# Shaping a minibinder against a putative endonuclease

The starting design is a helical minibinder of 91 residues that rests its first, second and fifth helices against a putative endonuclease from Oceanospirillaceae.

Target sequence: MDTGKLTAMQQWYVYILRCADSSFYTGVTTDPKRRLREHNECNRLGARYTRARRPVTMIWCETQADRAAALRREYAIKQMRRAAKQRLVASGGIGLAVSAESE

Starting design: NEEDEELDEEFLDELMRLLRKELEKGNEEAAEFAYDIIEAWGKKKLGEKVMKLIKAGNFDKALKIIKKFLRKIVAISPAPYEFFAWLKEQQ

This is the structural model for those sequences.
């Protein structure tokens, strides 16, 4: 049995961060806790946008069926105006309260 | 601005280096990740072209296309950074 198949079955998430300047950042990941830590603490693995606007907090997170679905959802969320993103966040989807400290 | 563009290009060069290594190992998941990003941005035909090149072993042409595409979106999309982070896990 090839254990590489187990990693291909990982749960995919789409998430929204609130940055220090109150802007939103959308991304995808298989590990929300690790990814949040990378955005806040790792210059090599973080994103240019979030590095300039630390600290960031994950305010919304949603499971996706697979990577392609997560990437399509991320694209769709990025096209939303801020008010629509705020309504999305307010409607729920935070099933995983994540922070760098809970890792 | 010029500092941001230089940082983006350095990032993309490292991303392409990691991707090439995985393609040379035959890592089909890495090829599929690149395809999924391209397809999610509505460029299904471009993604299909990239996959054909990879399956044929033409990594030079495939990587040129992928880099050009990712350069266009790196300032406005998190996907290249998520791809980079994932590729590091494959190393």
């Amino acid at each position: 049995m090839d254990t590489g198949k187990l990693t291909a079955m990982q749960q995919w998430y789409v998430y929204i961060l609130r940055c220090a300047d109150s802007s939103f950042y959308t991304g995808v990941t298989t590990d929300p806790k690790r990814r949040l830590r990378e955005h806040n603490e790792c210059n090599r693995l973080g994103a240019r946008y979030t590095r300039a606007r630390r600290p960031v907090t994950m305010i919304w997170c949603e499971t996706q069926a697979d990577r392609a679905a997560a990437l399509r959802r991320e694209y769709a969320i990025k096209q939303m105006r801020r008010a629509a993103k705020q309504r999305l966040v307010a409607s729920g989807g935070i099933g995983l309260a994540v922070s760098a400290e809970s890792e | 601005n010029e500092e941001d563009e230089e940082l983006d290009e350095e990032f993309l060069d490292e991303l392409m280096r990691l991707l090439r290594k995985e393609l040379e190992k035959g890592n089909e998941e890495a090829a599929e990740f690149a395809y999924d990003i391209i397809e999610a941005w509505g460029k299904k035909k471009l993604g299909e072209k990239v996959m054909k090149l990879i399956k044929a072993g033409n990594f030079d042409k495939a990587l040129k296309i992928i880099k050009k595409f990712l350069r266009k979106i790196v300032a406005i999309s998190p996907a290249p950074y998520e791809f980079f982070a994932w590729l590091k896990e494959q190393q």

On the binder's first helix, Asp4 and Asp8 form salt bridges with target Arg48. The second helix pairs acidic side chains with target Arg67 and Arg72 and lays hydrophobic ones against target Trp12, Leu71 and Tyr75. The fifth helix sets Pro78 against the target strand carrying Tyr25 and Gly27, while its Tyr81 and Phe84 meet the target loop holding Leu45 and Ala47.

Each design below makes one replacement in the template, meaning the best design so far, which at first is the starting design. All structures and outcomes are computed predictions, judged at the binding interface, and none is measured.

## The helices and their target partners

Binder Asp36, on the second helix, forms a salt bridge with target Arg67 and rests against target Ala68. How would you characterise the impact of methionine in place of Asp36 on the bound state?

The predicted bound state is greatly destabilised, and the template keeps Asp36. The new design cannot be placed reliably on the target, so its contacts are unknown. Methionine has no charge to offer the arginine, which may account for the loss.

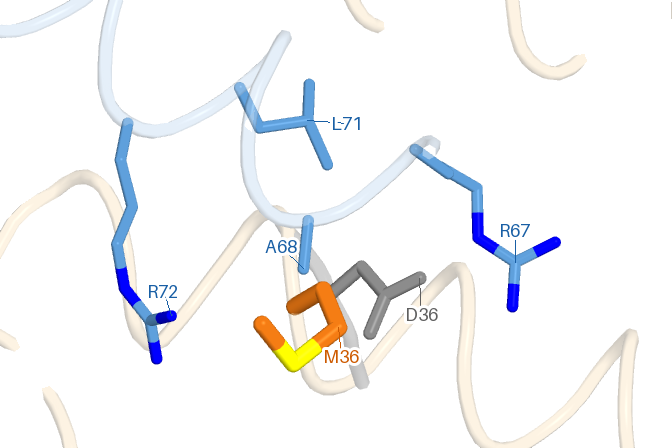
Methionine (new side chain, orange) in place of binder Asp36 (old side chain, gray), with target Arg67, Ala68, Leu71 and Arg72 in blue. In every panel, a dashed line is a polar contact in that particular model; the discussion ignores those that don't recur across predictions.

On the first helix, binder Asp8 pairs with target Arg48. Does glutamine in place of Asp8 affect how the binder holds the target?

It seems to: predicted binding weakens, so Asp8 stays. Gln8 only grazes the arginine. An amide can form hydrogen bonds, but it probably cannot make up for the attraction between opposite charges.

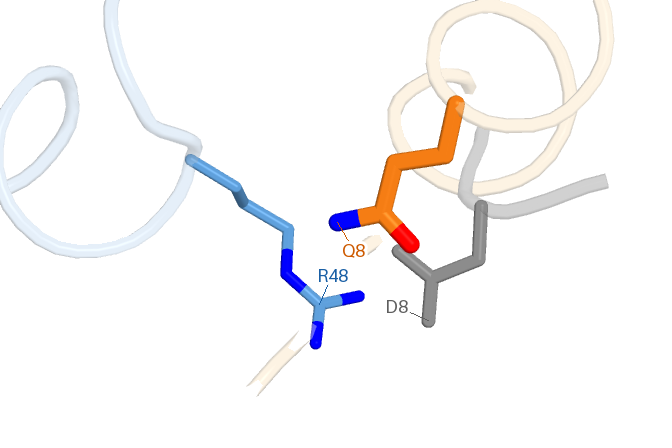
Glutamine in place of binder Asp8, with target Arg48.

Binder Ala79, on the fifth helix, lightly brushes target Leu71 and Glu74. Would leucine in place of Ala79 tighten or loosen the grip on the target?

It is predicted to loosen it severely, and the replacement is dropped. No dependable bound arrangement emerges. One possibility is that alanine occupies a space too narrow for leucine, since light contact need not mean spare room.

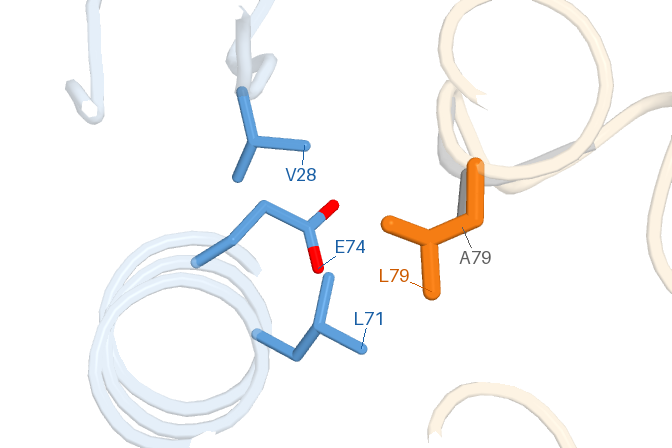
Leucine in place of binder Ala79, with target Val28, Leu71 and Glu74.

Binder Arg17, on the first helix, has no lasting contact with the target. With glutamate in place of Arg17, does the design gain or lose affinity compared with the template?

Neither; computed affinity is about the same, and the template is unchanged. Glu17 finds no steady partner either, which likely explains why even a reversal of charge matters so little here.

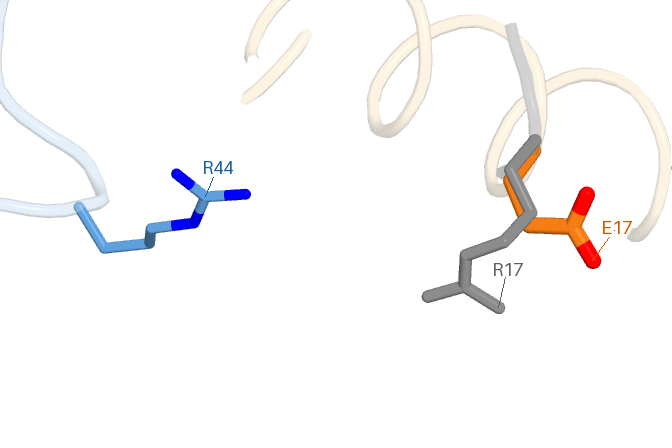
Glutamate in place of binder Arg17, with target Arg44.

Return to the salt bridge between binder Asp8 and target Arg48. What does tryptophan in place of Asp8 do to the bound state?

The modelled bound state is destabilised, so tryptophan is set aside. Trp8 lies against the arginine, but the salt bridge is gone. Aromatic rings can interact favourably with arginine, yet here that contact appears to be worth less than a negative charge.

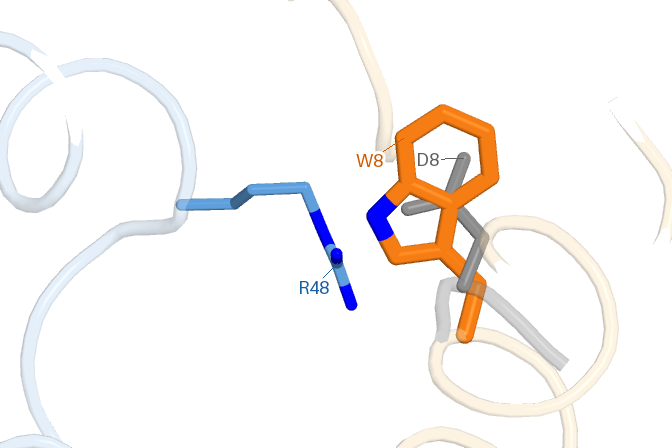
Tryptophan in place of binder Asp8, with target Arg48.

Binder Lys88, on the fifth helix, leans on target Leu45 and brings its positive charge near that of target Arg44. Does leucine in place of Lys88 make a difference to binding?

Apparently so: binding is predicted to weaken, and Lys88 remains. Leu88 keeps the contact with target Leu45 and removes the meeting of like charges. That looks favourable on paper, so the contacts do not explain this result.

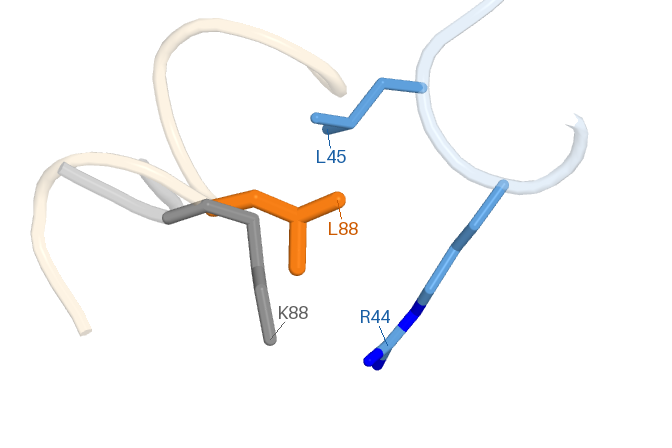
Leucine in place of binder Lys88, with target Arg44 and Leu45.

Consider again binder Asp36, paired with target Arg67 and nestled against target Ala68. Would proline in place of Asp36 make the grip tighter or looser?

Much looser, the prediction says, and the template again keeps its aspartate. The binder has no trustworthy placement on the target. Proline removes the charge, as methionine does, and may also distort the helix because it lacks a backbone amide hydrogen. The shared outcome points to the acid as the important feature.

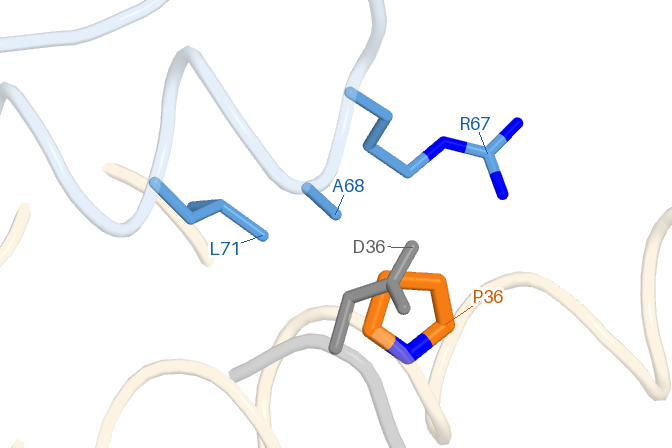
Proline in place of binder Asp36, with target Arg67, Ala68 and Leu71.

Binder Glu29, on the second helix, also forms a salt bridge with target Arg67. Is affinity gained or lost with tyrosine in place of Glu29?

Predicted affinity is lost, so Glu29 is retained. Tyr29 touches target Gly4, near the start of the chain, and no longer pairs with the arginine. That contact is probably a poor exchange for the salt bridge.

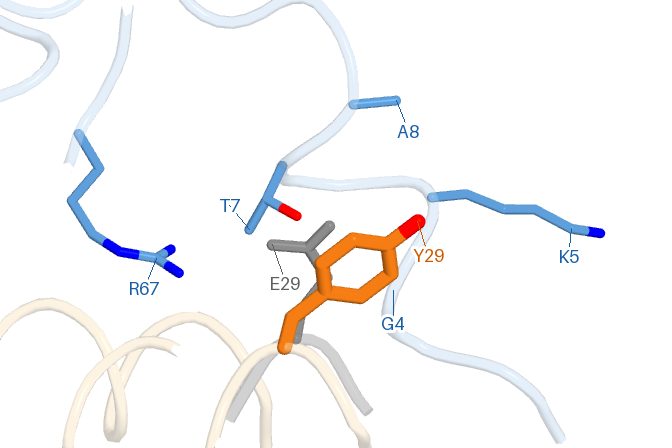
Tyrosine in place of binder Glu29, with target Gly4, Lys5, Thr7, Ala8 and Arg67.

The template still pairs its Asp8 with target Arg48. How does the bound state respond to isoleucine in place of Asp8?

It is destabilised in the prediction, and the template stands. Ile8 makes no persistent contact with the target. Polar, aromatic and aliphatic replacements all fall short here, which suggests that their common lack of charge is the problem.

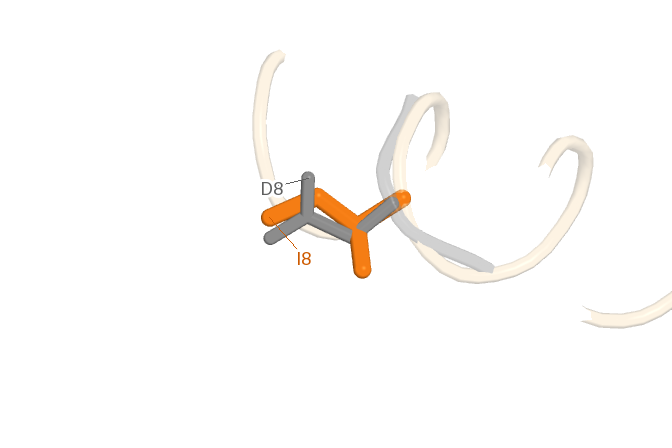
Isoleucine in place of binder Asp8, with the old binder laid onto the new pose and no target residue near enough to draw.

Binder Pro78, on the fifth helix, sits against target Tyr25, Thr26, Gly27 and Glu74. Would you expect tryptophan in place of Pro78 to affect binding?

It seems to: modelled binding weakens, and tryptophan is not carried forward. Trp78 keeps contact with target Tyr25 and Gly27 and reaches target Arg35, His39 and Ala47, while binder Trp41 newly meets target Lys78. Despite its reach, a bulky, mostly nonpolar ring may be a poor match for the polar groups at this site.

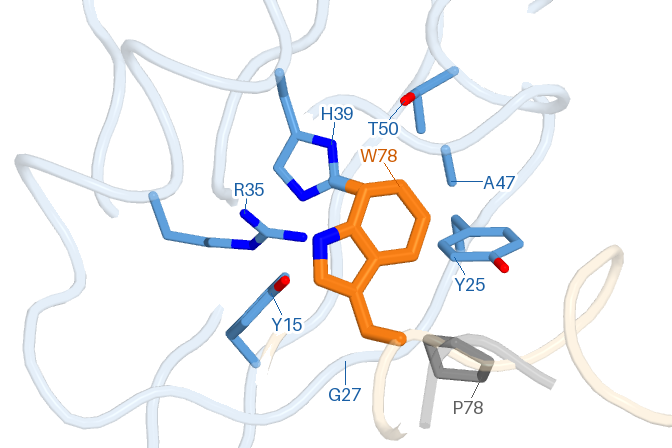
Tryptophan in place of binder Pro78, with target residues including Tyr25, Gly27, Arg35, His39 and Ala47.

## The first helix and the target's Arg44 to Arg48 stretch

Binder Asp8 reaches target Arg48 with a short acidic side chain. Would glutamate in place of Asp8 tighten or loosen the grip?

It is predicted to tighten it, and this design becomes the template. Glu8 preserves the salt bridge, and binder Phe11 now settles against target Leu45. Glutamate carries the same charge on a chain one carbon longer, which in this setting may let the helix sit more comfortably against the target loop.

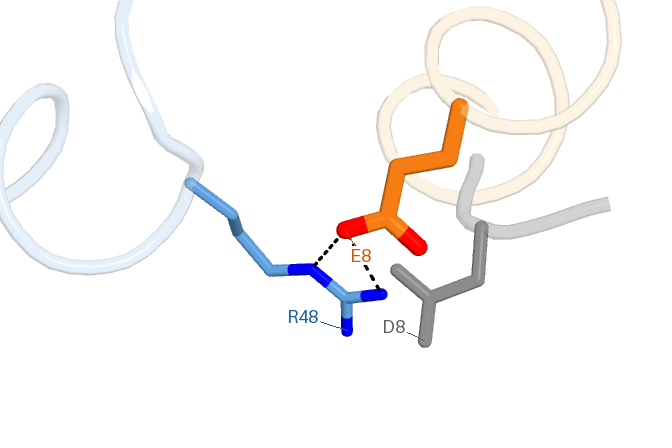
Glutamate in place of binder Asp8, with target Arg48.

Binder Phe11 lies about a helical turn from Glu8, with its ring against target Leu45. Does a design with tryptophan in place of Phe11 gain or lose affinity relative to the new template?

It loses a great deal of predicted affinity, so Phe11 stays. Trp11 gives up the leucine and forms a hydrogen bond to the backbone of target Arg44. Binder Glu8 loses its salt bridge, and binder Tyr81 comes away from target Arg35 and Leu45. The larger ring seems to disturb the seating of both the first and fifth helices.

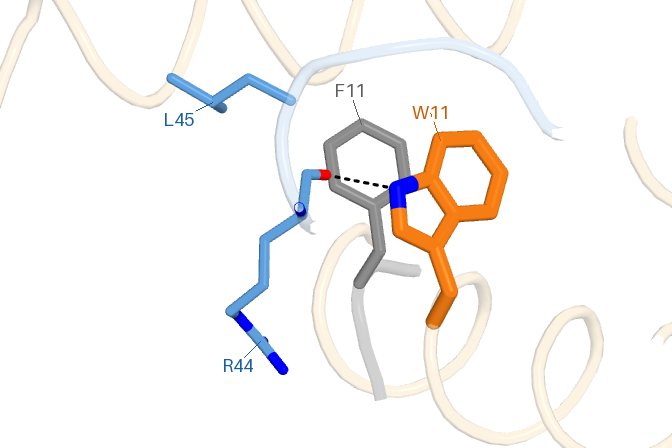
Tryptophan in place of binder Phe11, with target Arg44 and Leu45.

Tyrosine in place of binder Phe11 adds a hydroxyl to the ring that meets target Leu45. How would you describe its effect on the bound state?

The computed bound state is strongly destabilised, and phenylalanine is kept. Tyr11 merely skims target Arg44. Binder Glu8 gains packing against target Arg48, and binder Glu82 trades a hydrogen bond to the backbone of target Thr30 for packing and a salt bridge with target Arg35. Binder Tyr81 again loses target Arg35 and Leu45. Both replacements of Phe11 add size and polarity, so the hydrophobic cluster around the leucine probably suits a plain phenyl ring.

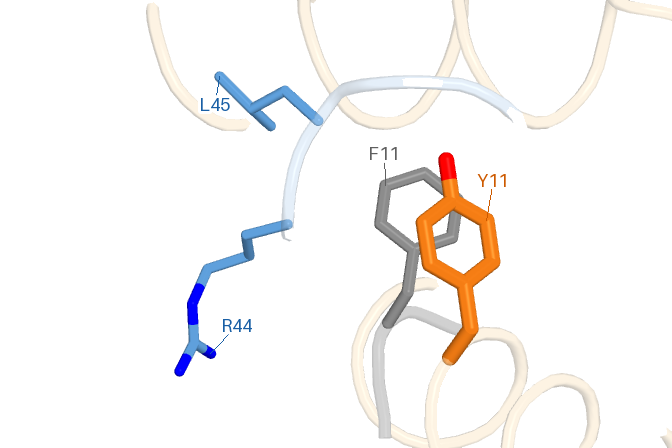
Tyrosine in place of binder Phe11, with target Arg44 and Leu45.

## The second helix beside target Arg67

Binder Glu32 makes only glancing contact with target Arg67. Does leucine in place of Glu32 change how well the binder binds?

It appears to: predicted binding improves, and Leu32 joins Glu8 in the template. The leucine also just brushes the arginine, so the contacts offer no explanation. Unlike binder Glu29 and Asp36, though, this acid has no salt bridge with the target to lose.

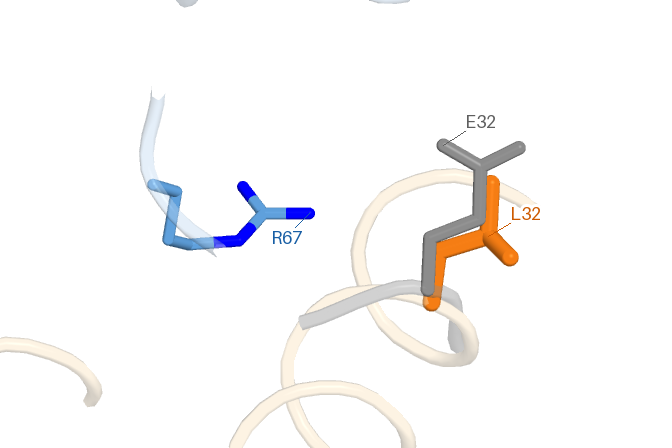
Leucine in place of binder Glu32, with target Arg67.

## The fifth helix and the target's strands

In the current template, binder Pro78 rests on target Tyr25 and Gly27. Would aspartate in place of Pro78 tighten or loosen the hold on the target?

It tightens the predicted hold greatly, and Asp78 enters the template. It forms a salt bridge with target Arg35 and hydrogen bonds to target Tyr15, Tyr25, His39 and the backbone of Val28, while staying against Gly27. Its own backbone forms hydrogen bonds with target Tyr25 and Glu74. Elsewhere, binder Leu7 gains contact with target Asn43, and binder Ala75 meets target Arg48 and bonds backbone to backbone with target Tyr49.

The likely reason is that this pocket is lined with hydrogen bond donors and a positive charge. A compact carboxylate can satisfy them in a way that neither proline nor tryptophan can.

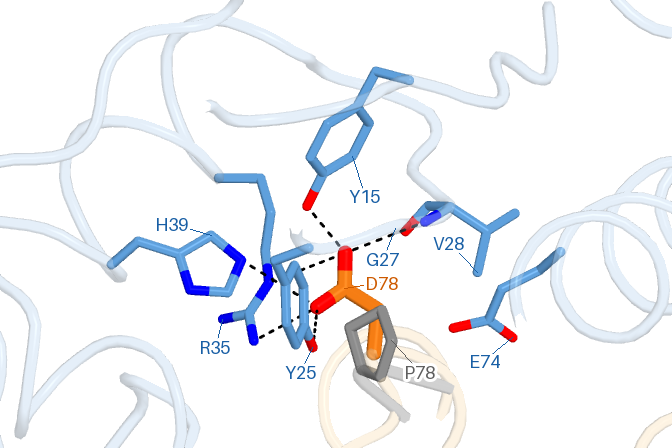
Aspartate in place of binder Pro78, with target Tyr15, Tyr25, Gly27, Val28, Arg35, His39 and Glu74.

## The first helix and the loop before the fifth

Binder Leu7, on the first helix, lies against target Asn43 and Arg44. Does isoleucine in place of Leu7 raise or lower affinity?

Neither; predicted affinity is roughly conserved, and the template keeps Leu7. Ile7 makes only faint contact with target Asn43, Arg44 and Arg51. Close packing at this position may therefore contribute little.

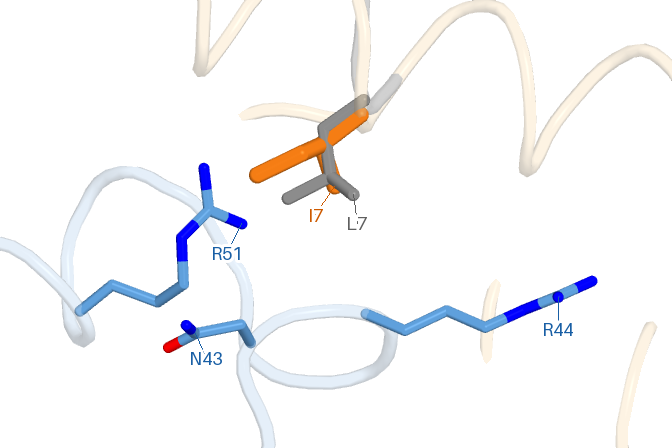
Isoleucine in place of binder Leu7, with target Asn43, Arg44 and Arg51.

Binder Ser77, in the loop leading into the fifth helix, forms a hydrogen bond with target Glu74. What happens to the bound state with aspartate in place of Ser77?

The modelled bound state is about as stable as before, and Ser77 remains. Asp77 rests against target Lys78 and forms a salt bridge with it, but also sits near the negative charge of target Glu74. Binder Asp78 loses its backbone hydrogen bond to that glutamate. The gain and the costs plausibly cancel.

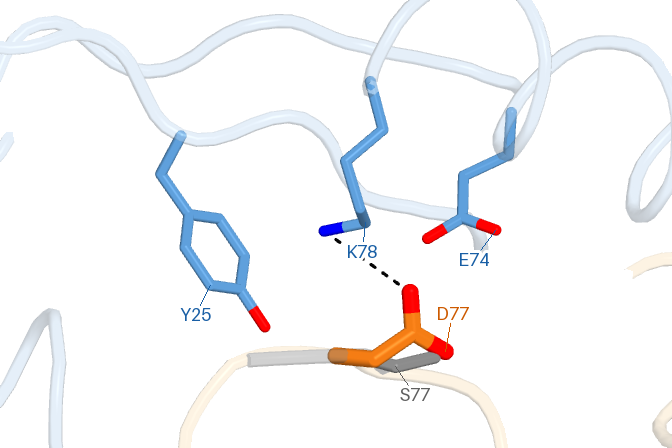
Aspartate in place of binder Ser77, with target Tyr25, Glu74 and Lys78.

Binder Glu8 holds a salt bridge with target Arg48. In the present template, does aspartate in place of Glu8 affect binding?

It doesn't appear to in the prediction, so Glu8 is carried on. Asp8 pairs with target Arg48 and also with target Arg51. The added partner may make up for the shorter chain, which suggests that glutamate's earlier advantage depends on the rest of the design.

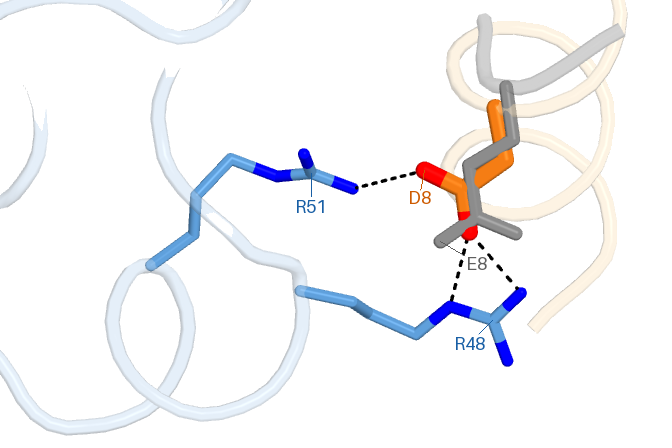
Aspartate in place of binder Glu8, with target Arg48 and Arg51.

Tyrosine in place of binder Glu8 puts an aromatic ring where the acid pairs with target Arg48. Does this design gain or lose affinity compared with the template?

It loses predicted affinity, and Glu8 stays. Tyr8 lies along the arginine and forms a hydrogen bond to its backbone, but the salt bridge disappears. Binder Leu7 loses target Asn43, binder Ala75 loses target Arg48 and Tyr49, and binder Asp78 comes near the like charge of target Glu74. As with the other neutral residues here, the missing charge is the likely cause.

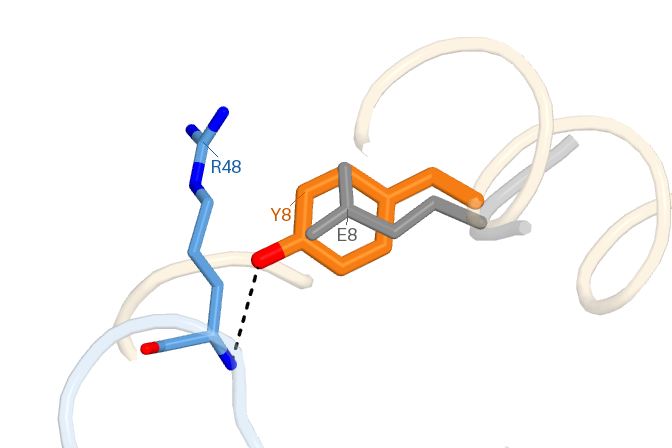
Tyrosine in place of binder Glu8, with target Arg48.

## The whole interface

The best design overall has glutamate in place of Asp8, leucine in place of Glu32 and aspartate in place of Pro78. It is predicted to bind far better than the starting design, and its interface is modelled with confidence.

Final design: NEEDEELEEEFLDELMRLLRKELEKGNEEAALFAYDIIEAWGKKKLGEKVMKLIKAGNFDKALKIIKKFLRKIVAISDAPYEFFAWLKEQQ

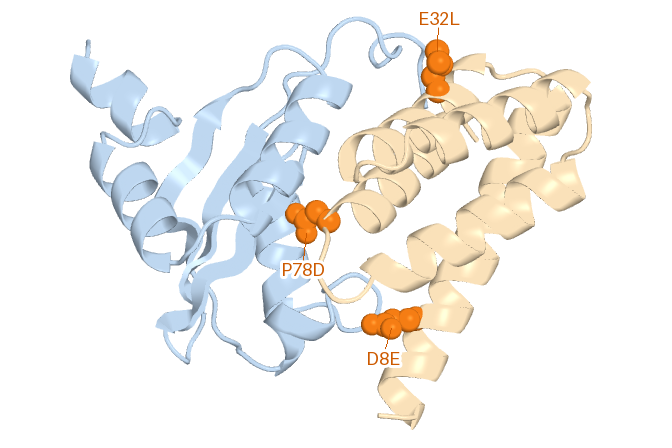
The whole final complex, with the target in pale blue, the binder in pale orange and the side chains that differ from the start as orange spheres.

The predictions favour a binder that brings well-placed acids to this arginine-rich surface. The largest gain comes from aspartate at binder position 78, facing target Tyr15, Tyr25, Arg35 and His39. Binder position 8 needs an acid for target Arg48, with glutamate matching or beating aspartate, and binder Glu29 and especially Asp36 are favoured opposite target Arg67.

Away from these charges, the predictions favour phenylalanine at binder position 11 against target Leu45, and a small alanine at binder position 79. They also prefer binder Leu32 and Lys88, for reasons the contacts leave open. Binder Phe33, Ile37, Ala40, Trp41, Tyr81 and Phe84 supply further modelled packing, though no replacement tests them, while binder positions 7, 17 and 77 each tolerate the one change tried.

The changes to avoid, by these predictions, are trading the salt bridges at binder positions 8, 29 and 36 for neutral side chains, putting bulky residues at 78 or 79, and giving 11 a larger, more polar ring.